Student: The site on the bacterial UPF0311 protein A3D94_09180 includes a helix where tryptophan and other nonpolar side chains sit among charged ones, with arginines nearby. How does a nanobody cover the greasy parts while satisfying the polar groups?

The target is: MTDPTLRSSHLFTLTLEVDPNMTDLGETPYGRRRIATVTGGSFEGEELRGSVLPSPGGDWLLLRRDGILQLDVRLTLRTDDGHLVYMSYRGMRHGPAWVIEQLNKGEKVDPSQYYFRSTPWFETSSDKYRFLNRIVCVATGRREPTGPVYEVFQIL

The starting nanobody is: DVQLVESGGGLVQAGGSLRLSCAASGFTFNNYDAYWGRQAPGKGREWVSGIIADGSFTAYASSVKGRFTISRDNAKNTLYLQMNNLKPEDTALYYCARAKVINYDGVETYWGQGTQVTVSS

This is the structural model for those sequences.
Amino acid sequence: MTDPTLRSSHLFTLTLEVDPNMTDLGETPYGRRRIATVTGGSFEGEELRGSVLPSPGGDWLLLRRDGILQLDVRLTLRTDDGHLVYMSYRGMRHGPAWVIEQLNKGEKVDPSQYYFRSTPWFETSSDKYRFLNRIVCVATGRREPTGPVYEVFQIL
Amino acid sequence: DVQLVESGGGLVQAGGSLRLSCAASGFTFNNYDAYWGRQAPGKGREWVSGIIADGSFTAYASSVKGRFTISRDNAKNTLYLQMNNLKPEDTALYYCARAKVINYDGVETYWGQGTQVTVSS
């Protein structure tokens, strides 16, 4: 008897540079809202690699009352051969408070101790990278001293 | 007034057991994740074990896994640590903490004063 499985292929590793000086709206009816500016970054994979454009890019973060941090990110990627790709994703990060506290102190934390997952989408007019318009992706995230890092996988 | 008051420490022979309690008052205990930490003489604080607000998930430092059991009674506003097969290296000031994620990377944490555990060989 064969259970259903989900097959995936690694697309690229994304490393973001985020301005630590975030806009804090405080408590709204939706939760605690912060807006982070993405100032750059890089991505590296077998099919494509390049940089994250410094503008416009951001994360419209929402901390829910139950402690779940929702991410809503929009980025422009530039491949090393000059193609532009729009990337957006929504996601969640949550974990026990002591794990989040350890992350805040810059301690190395095994990513299996917290949940950091997202669903990237792509859009491009590039002929070379047009396959990105035809795939659905998932990503795992982790916190590194330099900023967030995502492993992006296409569902096969 | 937020208070966390630890009790149950003392002197015990190696191989023995102790049960620590942490009585919480002045706040809604079941809204917070809770954990035990310890500090041995001349060393920094070490996270020992944690339990999330509703009690459904627990975690342990590798040095105590299999020997220590964390639990909470939200009706009594109390956090517990059952410590079995104690070793001299478990000697430390044990303190409880409550914590809650409050912002993008912010965690609100409050610590108790601690209870001394001394394990003789």

Tutor: We can compare variants, each with its parent, the best design so far. All structures and effects here come from computation, not experiment. Numbering runs sequentially along each chain, without an antibody scheme.

Student: What does changing the binder's Thr109 to Tyr do to the strength of the complex?

Tutor: It is predicted to weaken it greatly. In the parent, this CDR3 threonine hydrogen-bonds to the target's Glu101. Tyrosine carries its hydroxyl much farther out, which may break that bond, but the variant has no reliable binding geometry to inspect.

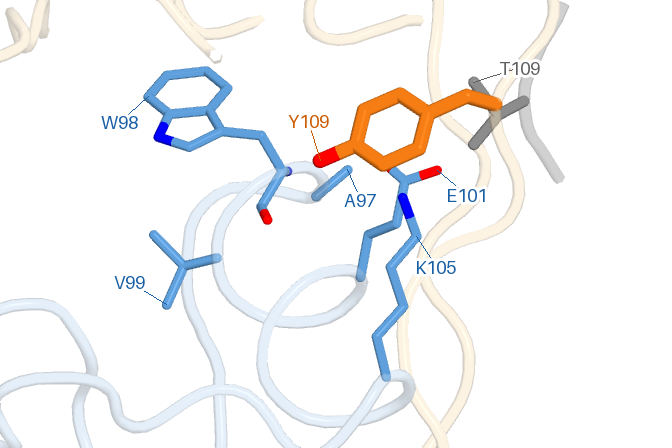
Thr109 to Tyr, overlaid on the parent's pose, with the old side chain gray, the new one orange, and target Ala97, Trp98, Val99, Glu101 and Lys105 blue. Only one of the repeated predictions is pictured each time, with dashes for its possible hydrogen bonds; a bond that most other predictions lack is treated as absent in the text.

Student: Assume Asp33 to Gly were introduced in CDR1. Is binding predicted to drop?

Tutor: Yes, it's predicted to drop sharply. Asp33 hydrogen-bonds to the backbone of target Ala97 and rests against that residue and Trp98. Glycine has no side chain for either job, which may be why its complex is uncertain.

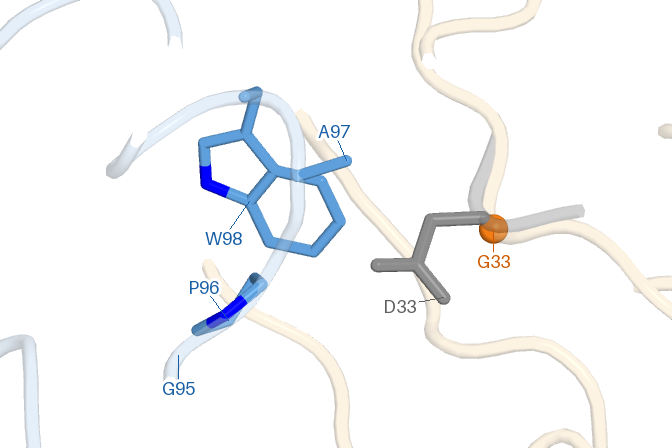
Asp33 to Gly on the parent's pose, beside target Gly95, Pro96, Ala97 and Trp98.

Student: How does Asp33 to Ile change affinity?

Tutor: The prediction is a large fall, with no dependable pose. Isoleucine offers bulk but cannot accept a hydrogen bond through its side chain, so filling the space seems insufficient.

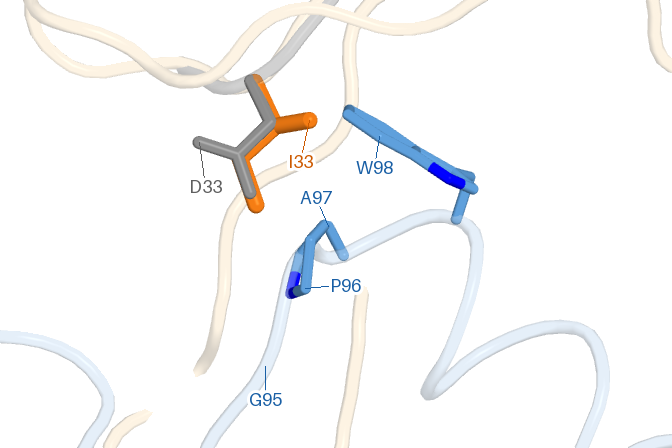
Asp33 to Ile on the parent's pose, with target Gly95 through Trp98.

Student: What does Ala99 to Tyr, in CDR3, do to the complex?

Tutor: It weakens the modelled complex severely. Ala99 only grazes target Ala97. The variant cannot be placed with confidence, but a large ring plausibly crowds the approach to the helix.

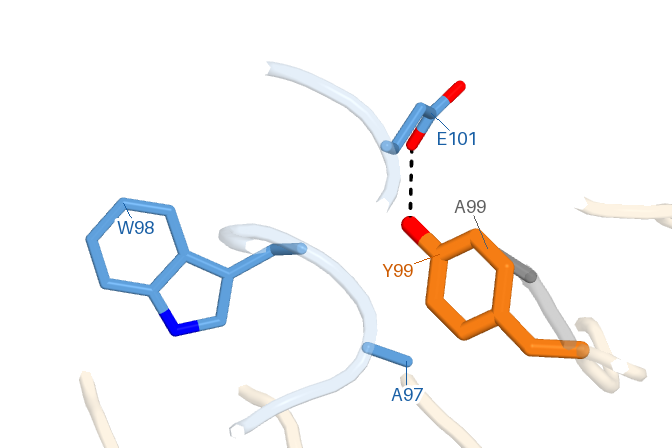
Ala99 to Tyr, with target Ala97, Trp98 and Glu101.

Student: Suppose CDR2 carried Gly50 to Gln. Is binding expected to fall?

Tutor: Yes, a steep fall is expected. Gly50 lies just within reach of target Trp98, and the variant has no convincing pose. Glycine may leave room that the tryptophan needs.

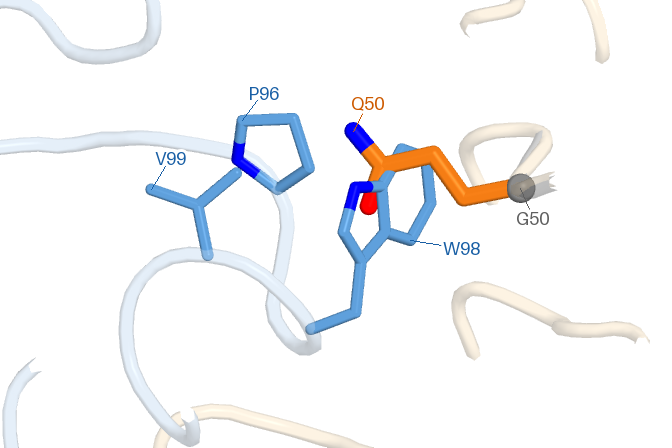
Gly50 to Gln on the parent's pose, near target Pro96, Trp98 and Val99.

Student: How does Phe57 to Trp affect affinity?

Tutor: It lowers the predicted affinity. This CDR2 ring lies against target Pro96, a favorable pairing of aromatic face and proline. The variant's placement is uncertain, so a poorer fit for the larger ring is only an inference.

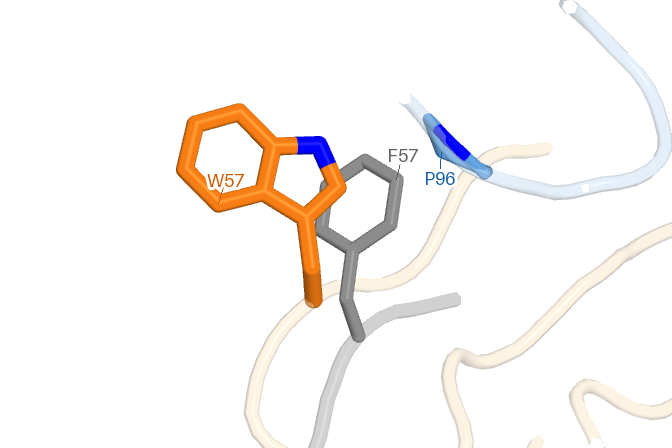
Phe57 to Trp, with target Pro96.

Student: What does Asp33 to Arg do to binding strength?

Tutor: Predicted binding is much weaker, and no trustworthy pose emerges. Arginine is long and donates hydrogen bonds, whereas aspartate accepts one from the backbone of target Ala97. Together with glycine and isoleucine, it suggests a need for a short acceptor.

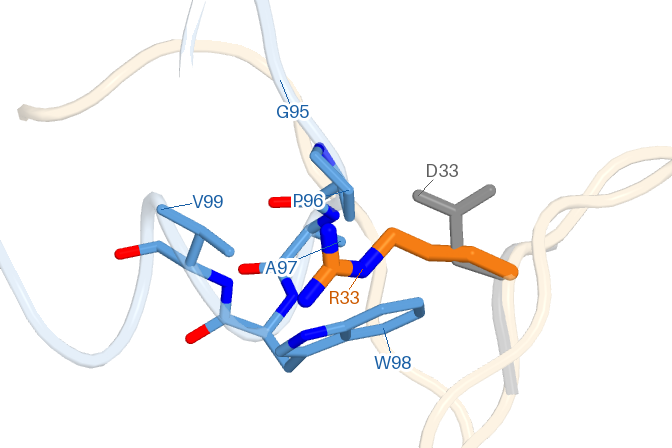
Asp33 to Arg on the parent's pose, with target Gly95 through Val99.

Student: Assume Ala99 to Ser were introduced. Is binding predicted to drop?

Tutor: Yes, it's predicted to drop, though less than with tyrosine. Alanine's light contact with target Ala97 gives way to an uncertain pose. Perhaps the hydroxyl sheds water without finding a good partner.

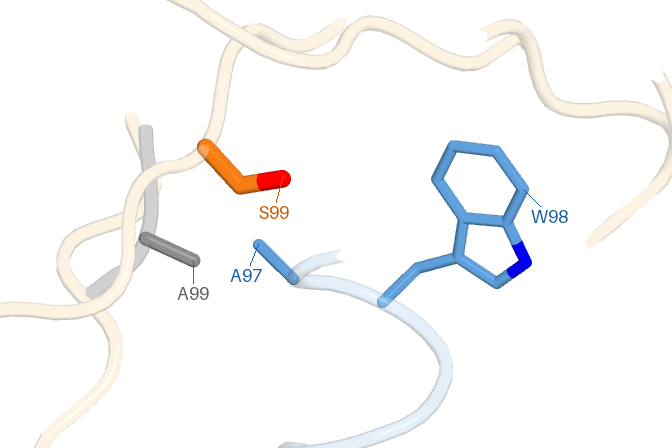
Ala99 to Ser, with target Ala97 and Trp98.

Student: How does Ile51 to Pro, in CDR2, change affinity?

Tutor: Computed affinity goes down. Ile51 hardly meets target Trp98, and the variant has no reliable pose. Proline restricts the backbone and removes its amide hydrogen, so it may disturb the shape of CDR2.

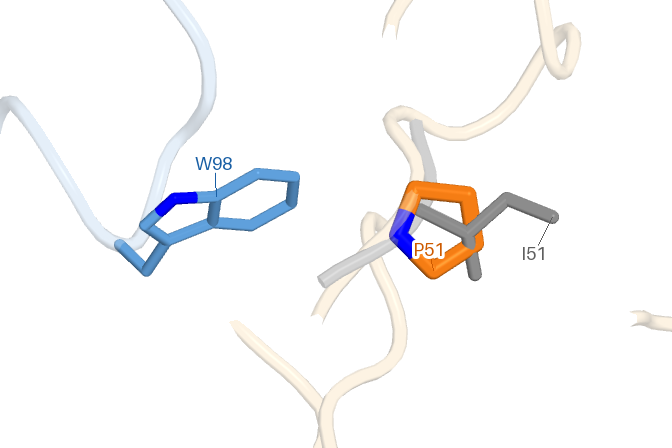
Ile51 to Pro on the parent's pose, with target Trp98.

Student: What does Ile51 to Trp do to the complex?

Tutor: It is predicted to weaken it. Where isoleucine skims target Trp98, this variant's contacts are unclear. The bulky ring may fit poorly within the nanobody itself.

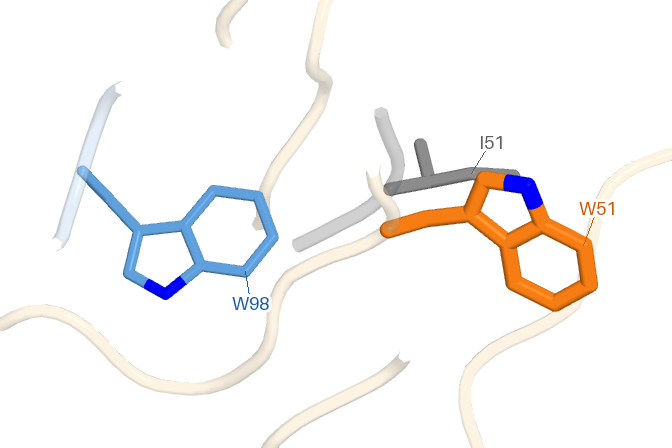
Ile51 to Trp, with target Trp98.

Student: With Ile51 to Val, is binding predicted to drop?

Tutor: No, it's predicted to rise, and this variant becomes the parent. Both residues only brush target Trp98, so contacts don't explain the gain. Unlike proline or tryptophan, valine keeps isoleucine's branching, and its smaller size may suit CDR2.

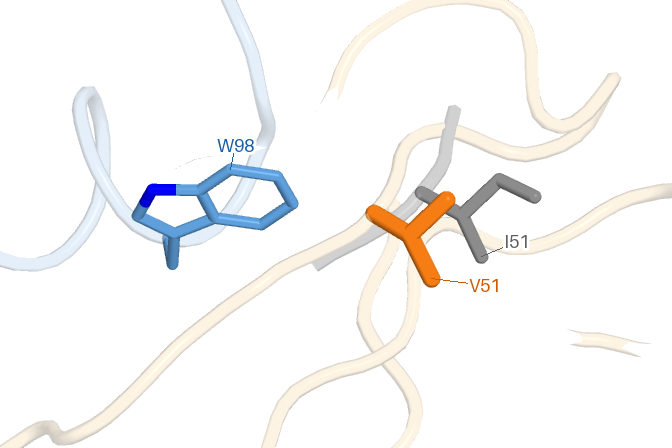
Ile51 to Val, with target Trp98.

Student: How does Asp105 to Gly, in CDR3, change affinity?

Tutor: It raises predicted affinity greatly, and the new parent keeps it alongside Val51. The backbone hydrogen bond to target Asn104 survives, since it needs no binder side chain. The pose shifts: binder Trp47, Phe57 and Ala59 now meet target Gln113, while binder Tyr104 leaves target Met22, Leu61 and Leu69. Glycine's flexibility, or the loss of a charge, may let the nanobody settle differently.

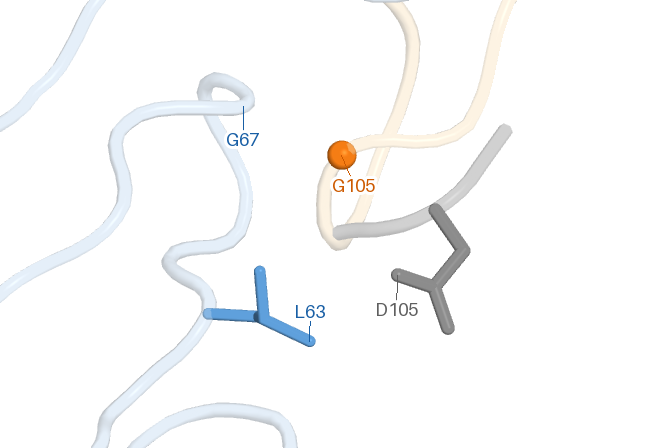
Asp105 to Gly, with the old binder laid onto the new pose, near target Leu63 and Gly67.

Student: What does Ala99 to Ser do to the complex in this parent?

Tutor: It again weakens predicted binding. Serine keeps the faint contact with target Ala97 and adds one with Glu101, while binder Val107 loses its packing against Ala97. The hydroxyl gains no evident hydrogen bond, so a small nonpolar group seems preferable.

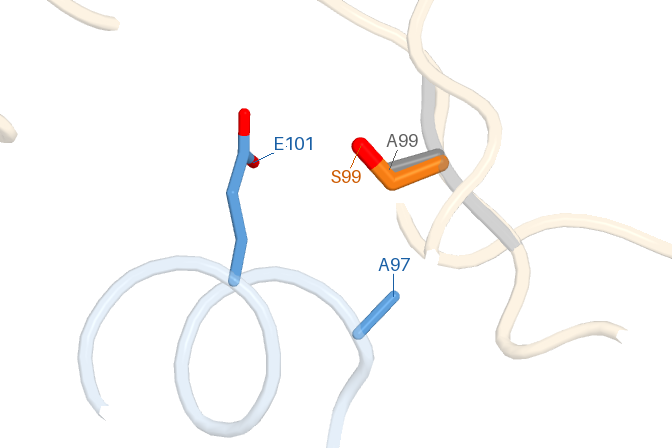
Ala99 to Ser, with target Ala97 and Glu101.

Student: Assume Asn31 to Asp were introduced. Is binding predicted to drop?

Tutor: No, it's predicted to stay about level, and the parent is retained. Neither residue at this CDR1 position makes lasting contact with the target, so the added charge probably has little to act on.

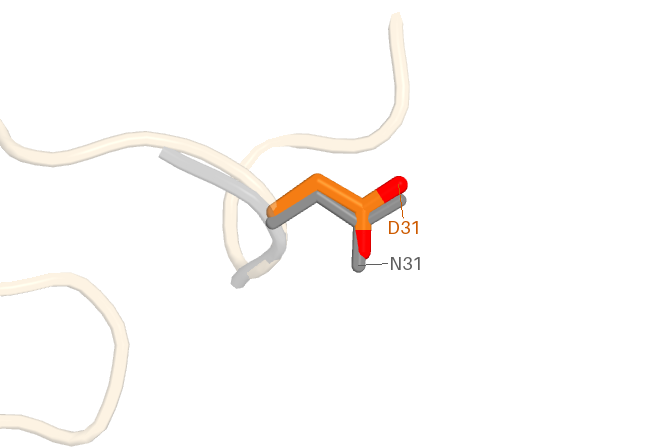
Asn31 to Asp, with no target residue close enough to draw.

Student: How does Phe57 to Ile change affinity?

Tutor: Modelled affinity falls a long way. Phe57 now lies against target Pro96, Trp98 and Gln113, and isoleucine holds none of them. Binder Trp47 and Ala59 also lose Gln113, and binder Tyr104 loses target Gly31, although Ala59 gains Trp98. Since tryptophan also fares poorly in the starting design, both ring shape and size seem to matter.

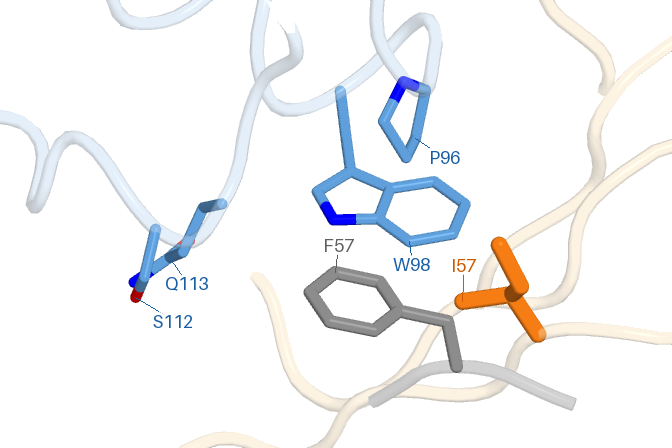
Phe57 to Ile, with target Pro96, Trp98, Ser112 and Gln113.

Student: What does Asn103 to Lys, in CDR3, do to the strength of the complex?

Tutor: It is predicted to strengthen it, so it joins the parent. Asparagine only skirts target Arg64 and Arg65, whereas lysine packs against Arg65. Both are positive, so the benefit presumably comes from contact along lysine's long hydrocarbon chain.

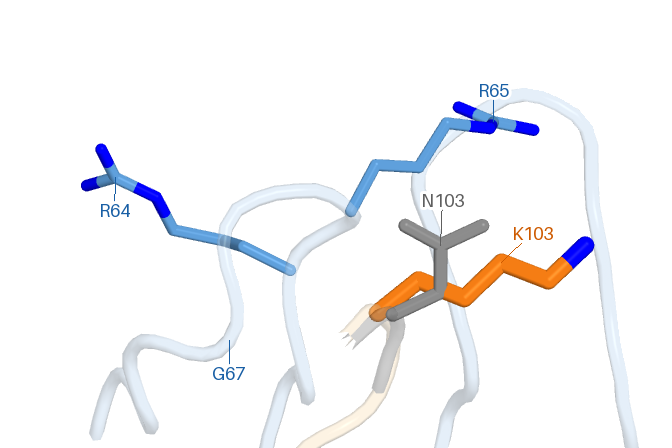
Asn103 to Lys, with target Arg64, Arg65 and Gly67.

Student: Suppose CDR1 carried Tyr35 to Ile. Is binding expected to fall?

Tutor: Yes, it's expected to fall. Tyrosine both presses against target Trp98 and hydrogen-bonds to target Glu101. Isoleucine keeps only the packing, which points to the lost bond as the likely cost.

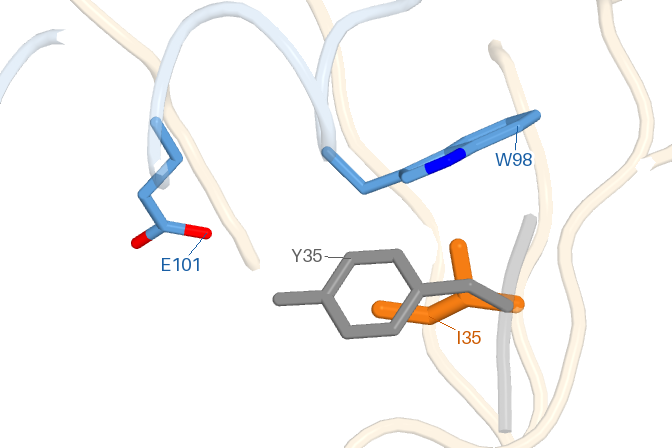
Tyr35 to Ile, with target Trp98 and Glu101.

Student: How does Ile52 to Val, in CDR2, change affinity?

Tutor: Predicted affinity is essentially unchanged, and the parent keeps isoleucine. Both side chains cover target Pro96 and Trp98, so the extra carbon appears dispensable.

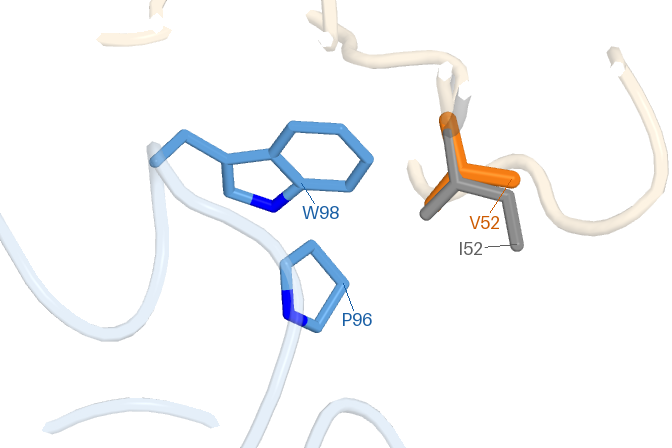
Ile52 to Val, with target Pro96 and Trp98.

Student: Which design ranks highest overall?

Tutor: The one combining Ile51 to Val, Asp105 to Gly and Asn103 to Lys. It is predicted to bind far better than the start, with a confidently modelled interface.

Its sequence is: DVQLVESGGGLVQAGGSLRLSCAASGFTFNNYDAYWGRQAPGKGREWVSGVIADGSFTAYASSVKGRFTISRDNAKNTLYLQMNNLKPEDTALYYCARAKVIKYGGVETYWGQGTQVTVSS

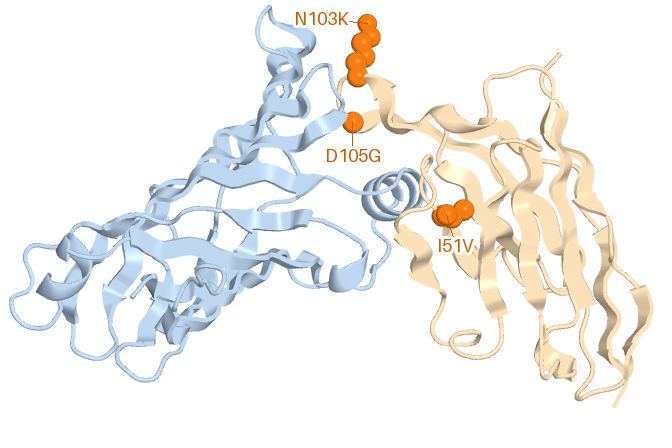
The whole final complex, with the target pale blue, the binder pale orange and side chains that differ from the start as orange spheres.

Student: So what does this target want from a binder?

Tutor: The predictions favor nonpolar cover for target Pro96 and Trp98, edged with well-placed hydrogen bonds. On the binder, that means phenylalanine at 57, isoleucine or valine at 52, a short acceptor at 33 for the backbone of target Ala97, and tyrosine at 35 and threonine at 109 for target Glu101. Binder Trp47, Val101, Tyr104 and Val107 also carry the modelled interface, though no variant tests them.

Around that core, the predictions favor small residues at binder positions 50 and 99, valine at 51, glycine at 105, and lysine at 103 to reach target Arg65. They argue against bulk at 50, 99 or 109, a hydroxyl at 99, proline or tryptophan at 51, isoleucine or tryptophan at 57, and giving up the hydrogen bonds to the target's helix.